Designing a minibinder against a DUF4387 domain-containing protein

The target is a DUF4387 domain-containing protein from the Terrabacteria group.

Target sequence: MNTIEQTVKYIRSKNAGPFWLTIDAFCNSAEDTRKVADAFEREREFIAHTYKVKPEDILVFCLNDIQVAKVSFPRVPIEGSRDERDMHGGQQYVSLLDILC

Starting binder sequence: GLSESEKRIIKFAPRLYKRYLKKHYKDNGFTEEEVEANIKIFRKMLLNRNPEEQIELALYVLLYMARHDDDIDVDDYLFEDDDDEDFDFDHHH

Structure prediction before any mutation:
Amino acid sequence: MNTIEQTVKYIRSKNAGPFWLTIDAFCNSAEDTRKVADAFEREREFIAHTYKVKPEDILVFCLNDIQVAKVSFPRVPIEGSRDERDMHGGQQYVSLLDILC
Amino acid sequence: GLSESEKRIIKFAPRLYKRYLKKHYKDNGFTEEEVEANIKIFRKMLLNRNPEEQIELALYVLLYMARHDDDIDVDDYLFEDDDDEDFDFDHHH
């Protein structure tokens, strides 16, 4: 059983608007794409806790045509005392690298 | 108490945001489902807030859009013109 980091060809995170984060895992095969997408779905509660979002607000996609497993969710910097300084969102995927798939 | 410009910002923020997302994220490989979910969540966040919190959220979103789209000018929404006839809107539905 491998981690997501060991399984994917390339992983990135990207802001989609002011409060939406998307993480794309580019995989080497359709089989790996499904494994990673299934891992995202299995770890929905962990992802929700990690990013401070509701589990039901997380979208998971298995885009077999282009071999991308995708997870997307809101990330709102306007929670009361919360002050978000990661303006790019480019390293947000790091928390997911150790997930087993 | 909100000012008239603040009321206008809150009223138009969801409409502007929908237009912004359709313009900017369709070409970047985002699914229609992601765009629609983002809009629904933004509306939900506004509904769950009191007026002062609503303006904070709407301004945050407006400023974000203005940073990423030169056609969006924050001043068009923050400052009321002495003569407000140029901004005539009606809402329908």

All structures here are predicted, and the binding outcomes are computed from them rather than measured.

1. Once Asn28Gly + Asn38Met + Ile41Pro is made, the binder is predicted to grip more loosely than the starting design, our initial template. Binder Asn38 hydrogen-bonds to the backbone of target Ala16, while binder Ile41 rests on target Trp20, Asp57 and Pro74. The variant cannot be placed reliably, so its contacts are unknown, but proline may distort helix 2. The template stays.

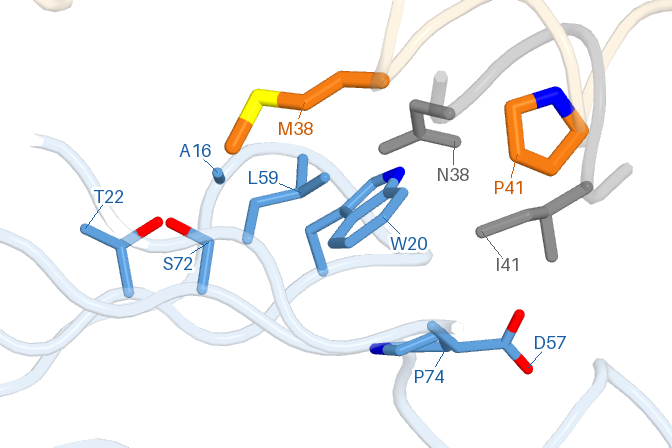
Asn38Met + Ile41Pro near target Ala16, Trp20 and Asp57, with old side chains gray, new ones orange and target residues blue. Only one of the repeated predictions is pictured each time, with dashes for its possible hydrogen bonds; the text counts only contacts that most of the models share.

2. The expectation is that Glu34Gln + Ala37Gly + Tyr60Ser greatly weakens binding, so we keep the template. Binder Tyr60, in helix 3, hydrogen-bonds to the backbone of target Pro18 and covers target Pro77 and Ile78. No dependable complex emerges. Serine is probably too short to do that work, and glycine may loosen helix 2 beside target Trp20.

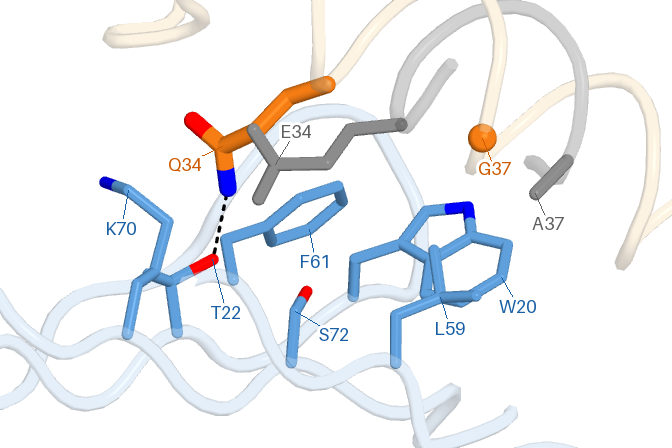
Glu34Gln + Ala37Gly beside target Trp20, Phe61 and Ser72.

3. The binder bearing Gly29Glu + Ala37Tyr + Ile41Asn is predicted to underperform the template and is set aside. Binder Ala37 and Ile41 both lie against target Trp20. Tyrosine may crowd that ring while asparagine offers it less nonpolar surface, although the variant's placement is too uncertain to confirm this.

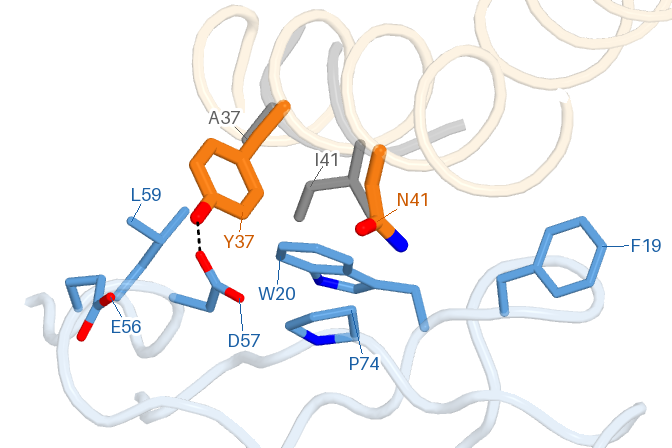
Ala37Tyr + Ile41Asn with target Trp20, Asp57 and Leu59.

4. For Tyr17Asn + Glu34Ile + Ala37Leu + Asn38Phe, predicted binding is diminished, and the template stands. Binder Tyr17 normally meets target Pro18 and Phe19, while binder Glu34 and Asn38 hydrogen-bond to target Ser72 and Ala16, respectively. The nonpolar replacements in helix 2 cannot make those bonds, but without a trustworthy bound structure the cause remains open.

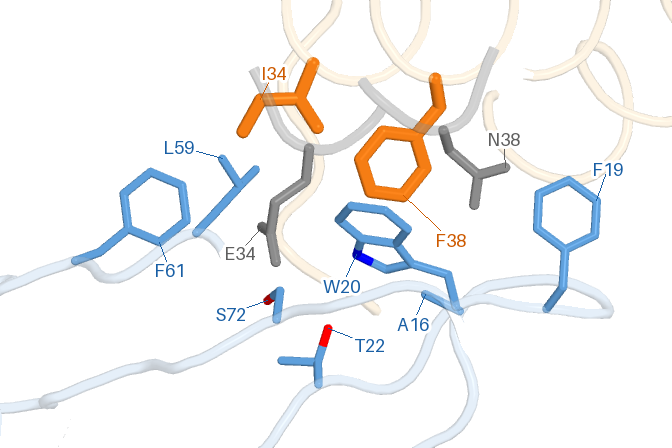
Glu34Ile + Asn38Phe, overlaid on the template's pose, near target Ala16, Trp20 and Phe61.

5. With Phe30Glu + Glu33Ser + Ala37Val + Tyr60Met in place, the modelled grip is far looser, and nothing is carried forward. Binder Phe30 reaches from a loop onto target Lys14, Ala16 and Thr22. The variant has no clear binding position. Removing the aromatic rings at binder positions 30 and 60 plausibly weakens separate parts of the interface at once.

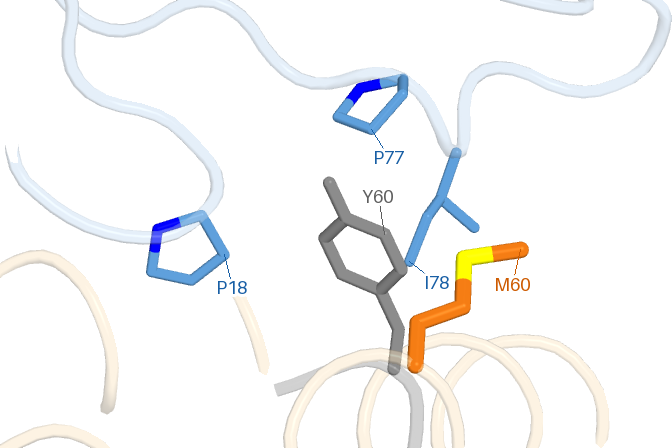
Tyr60Met, overlaid on the template's pose, with target Pro18, Pro77 and Ile78.

6. The prediction is that Gly29Asp + Asn38Met + Glu80Ser strengthens binding, and this variant becomes the template. Where binder Gly29 only grazes target Lys70, aspartate forms salt bridges with target Arg12 and Lys14, and its backbone hydrogen-bonds to target Lys14 and Lys70. Binder Met38 gives up asparagine's hydrogen bond but lies across target Trp20 and Leu59. Charge pairing and hydrophobic packing may both help, whereas binder position 80 has no lasting contact before or after. Met38 also appears in variant 1, so a losing combination does not condemn each member.

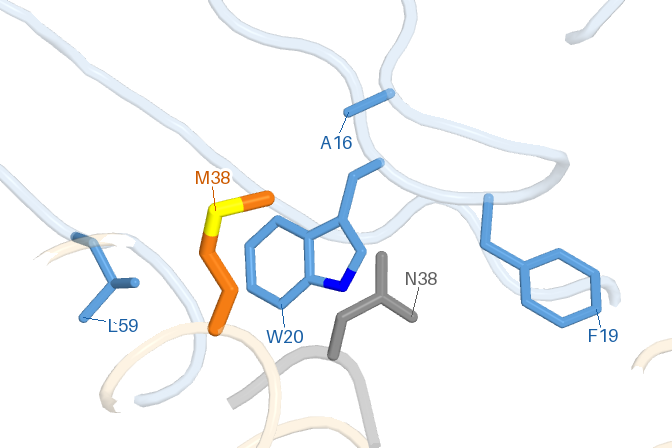
Asn38Met among target Ala16, Phe19, Trp20 and Leu59.

7. The binder carrying Phe30Val + Glu33Lys + Glu34Arg is computed to fall far below the template, which we retain. Binder Glu34 now touches target Phe61 and forms a salt bridge with target Lys70. The new contacts cannot be assigned, but arginine would likely repel that lysine, and valine offers less surface than binder Phe30.

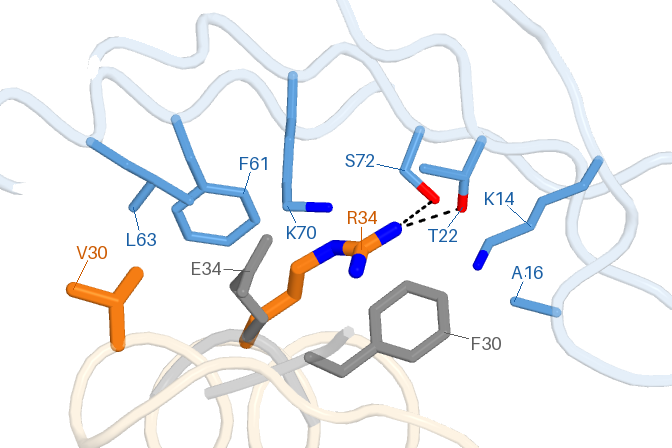
Phe30Val + Glu34Arg near target Ala16, Thr22, Phe61 and Lys70.

8. For Glu33Lys + Ile41Arg + Arg49Leu, predicted binding is enhanced, giving a new template. Binder Arg41 keeps isoleucine's contacts with target Trp20 and Leu59, adding a salt bridge to target Asp57 and a hydrogen bond to the backbone of target Glu56. Its nonpolar stem and charged tip seem suited to a hydrophobic patch with an acidic rim. Binder Leu49 settles on target Ile78, whereas arginine there only brushes target Val76. Binder Lys33 loses glutamate's contact with target Phe61, which appears dispensable.

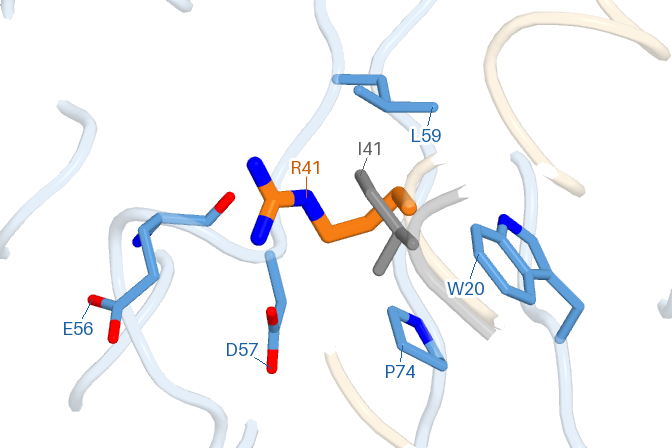
Ile41Arg with target Trp20, Glu56, Asp57 and Leu59.

9. Once Tyr25Gln + Glu34Asp + Met38Ala is made, the binder is expected to hold far more loosely, so the template remains. Binder Tyr25 contacts target Ala16 and the backbone of target Asn15. With no reliable model of the new complex, we can only infer that alanine leaves a gap over target Trp20 and Leu59, and that aspartate reaches target Lys70 less easily.

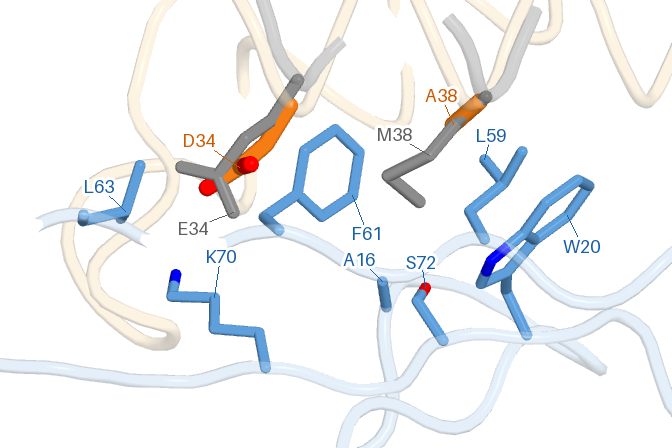
Glu34Asp + Met38Ala, overlaid on the template's pose, near target Trp20, Leu59 and Lys70.

10. We expect Phe42His + Met45Leu + Tyr64Ile to weaken binding sharply, and it is dropped. In the template, binder Phe42 meets target Phe19 and Trp20, binder Met45 meets target Pro74 and Val76, and binder Tyr64 covers target Pro18. Polar histidine and the branched replacements may fit these surfaces poorly, though how the variant sits is unresolved.

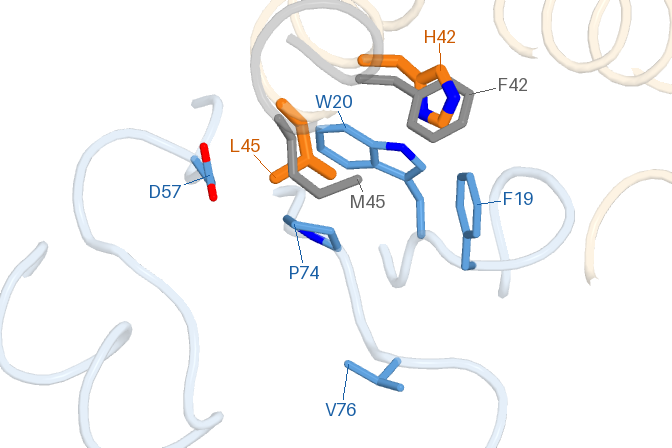
Phe42His + Met45Leu beside target Phe19, Trp20, Pro74 and Val76.

11. The binder bearing Tyr17Asn + His24Phe + Val61Gly + Tyr64Trp is predicted to outperform the template and replaces it. Binder Asn17 loses tyrosine's hydrogen bonds to the target backbone, but still touches target Phe19 and hydrogen-bonds to target Trp20. Binder Phe24 reaches target Ala16, where histidine has no stable contact, and binder Trp64 extends coverage from target Pro18 to Gly17. Binder Gly61 has little contact, yet binder Leu16 and Tyr20 now meet target Phe19 and Pro18, as binder Leu21 and Tyr25 leave target Ala16. The gain seems to reflect collective repacking around this target loop.

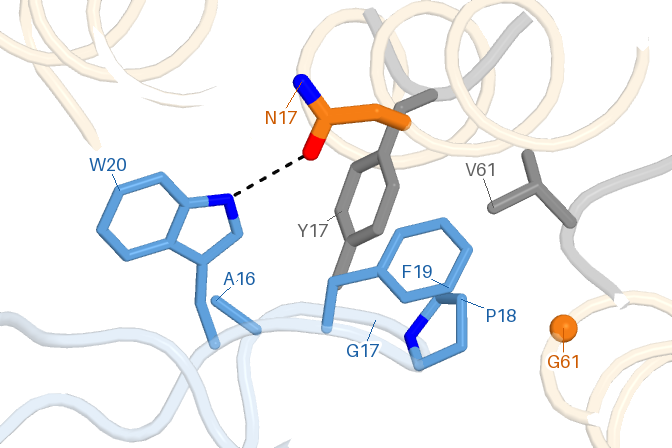
Tyr17Asn + Val61Gly along target Ala16 through Trp20.

12. For Met38Ile + Arg41Met + Met45Arg + Tyr60Glu, computed binding is greatly diminished, leaving the template unchanged. No bound arrangement is convincing. Methionine cannot reproduce the salt bridge from binder Arg41 to target Asp57, and glutamate probably suits target Pro18, Phe19 and Pro77 less well than the ring of binder Tyr60.

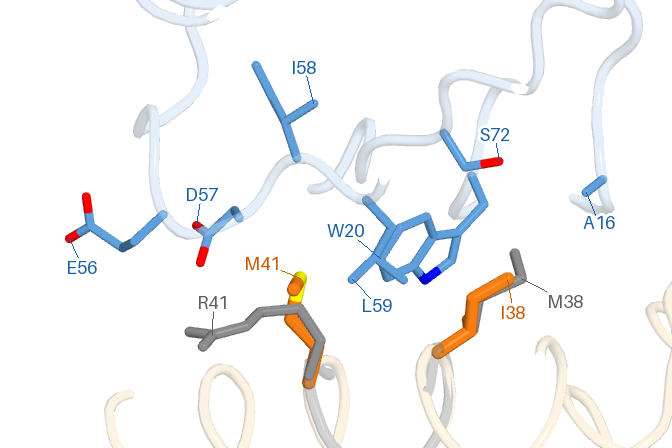
Met38Ile + Arg41Met near target Trp20, Asp57 and Leu59.

13. After Ala13Val + Phe24Tyr + Phe30Leu + Asn48Val, the predicted grip is looser, so we keep the template. Binder Val13 gains packing against target Phe19, but binder Tyr24 loses phenylalanine's contact with target Ala16, and binder Leu30 only skims target Ala16 and Thr22. Binder position 48 stays marginal. The losses apparently outweigh the gain, suggesting that shape matters as well as hydrophobicity.

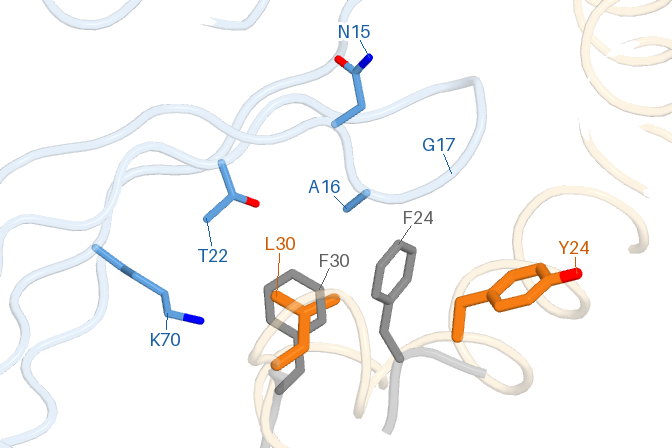
Phe24Tyr + Phe30Leu around target Ala16, Gly17 and Thr22.

14. The expectation is that Tyr20Gln + Phe30Glu + Phe42Asp + Leu49Lys greatly weakens binding, and it is not adopted. Binder Gln20 lets go of target Gly17 and Pro18, binder Lys49 leaves target Ile78, and binder Glu30 trades target Ala16 and Thr22 for Leu63. Binder Asp42 still touches target Phe19 and gains a hydrogen bond to target Trp20, but binder Asn17 loses its contacts with both. The new bond probably cannot repay the lost nonpolar packing.

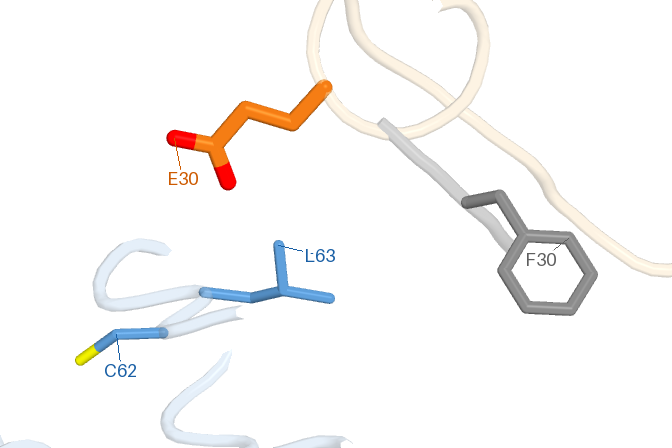
Phe30Glu near target Cys62 and Leu63, with the template overlaid on the variant's pose.

15. The binder carrying Ala13Gly + Glu34Asp + Arg41Trp + Gly61Glu is predicted to trail the template by a wide margin and is discarded. Its position on the target is uncertain. Tryptophan lacks the charge that pairs binder Arg41 with target Asp57, aspartate shortens the reach toward target Lys70, and binder Glu61 may force a charge against target Pro18 and Phe19.

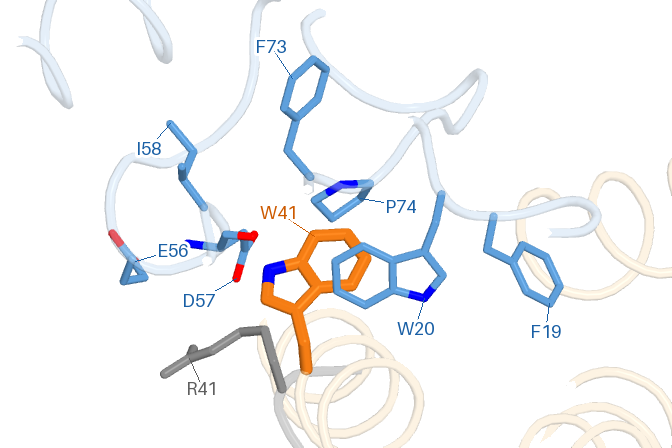
Arg41Trp, overlaid on the template's pose, with target Trp20, Glu56 and Asp57.

16. For Phe30His + Glu34Val + Glu56Tyr + Leu57Phe, predicted binding is much diminished, and the template stands. Binder Tyr56 and Phe57 newly engage target Pro77, the tyrosine also bonding to its backbone. However, the binder shifts: its His30 no longer holds target Ala16 and Thr22, its Val34 cannot form a salt bridge with target Lys70, and its Asp29 loses bonds to target Lys14 and Lys70. Gains at one edge seem unable to offset losses at the other.

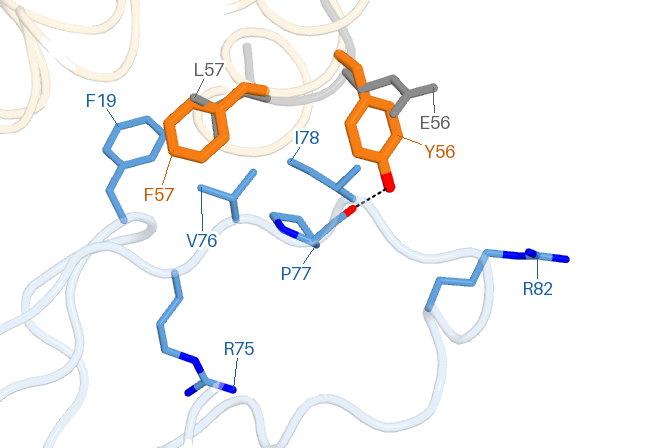
Glu56Tyr + Leu57Phe beside target Phe19, Val76, Pro77 and Arg82.

The best design overall is variant 11, which also carries the substitutions of variants 6 and 8. Its interface is confidently modelled, and it is predicted to bind far better than the start.

Final binder sequence: GLSESEKRIIKFAPRLNKRYLKKFYKDNDFTEKEVEAMIKRFRKMLLNLNPEEQIELALYGLLWMARHDDDIDVDDYLFSDDDDEDFDFDHHH

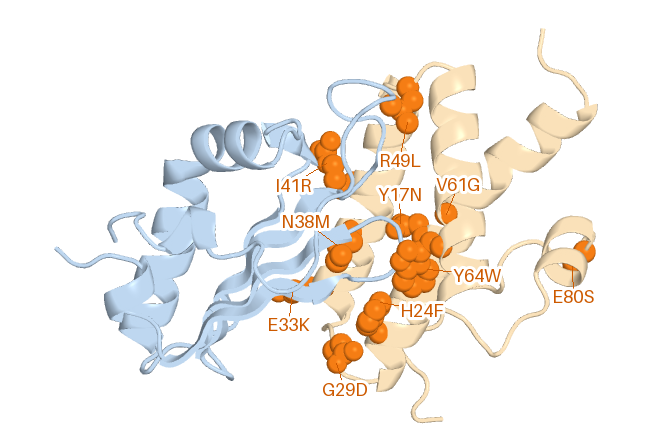
The final complex, with the target pale blue, the binder pale orange and side chains that differ from the start as orange spheres.

What does this target want? Because substitutions come in groups, each preference is an inference. The predictions favor enclosing target Ala16 through Trp20 with aromatic side chains, here binder Tyr20, Phe24, Phe30, Phe42, Tyr60 and Trp64, with hydrogen bonds from binder Asn17 and Tyr60. They favor flexible, nonpolar binder Met38 over target Trp20 and Leu59, a small alanine at binder position 37, and nonpolar binder Met45, Leu49 and Leu57 along target Pro74 through Ile78.

Around this core, the predictions favor complementary charges: binder Asp29 and Glu34 facing target Lys14 and Lys70, and binder Arg41 facing target Asp57. They disfavor proline within helix 2 and polar replacements for binder Phe42. Above all, they favor keeping binder Phe30, Glu34 and Tyr60, since every variant that alters any of them has weaker predicted binding.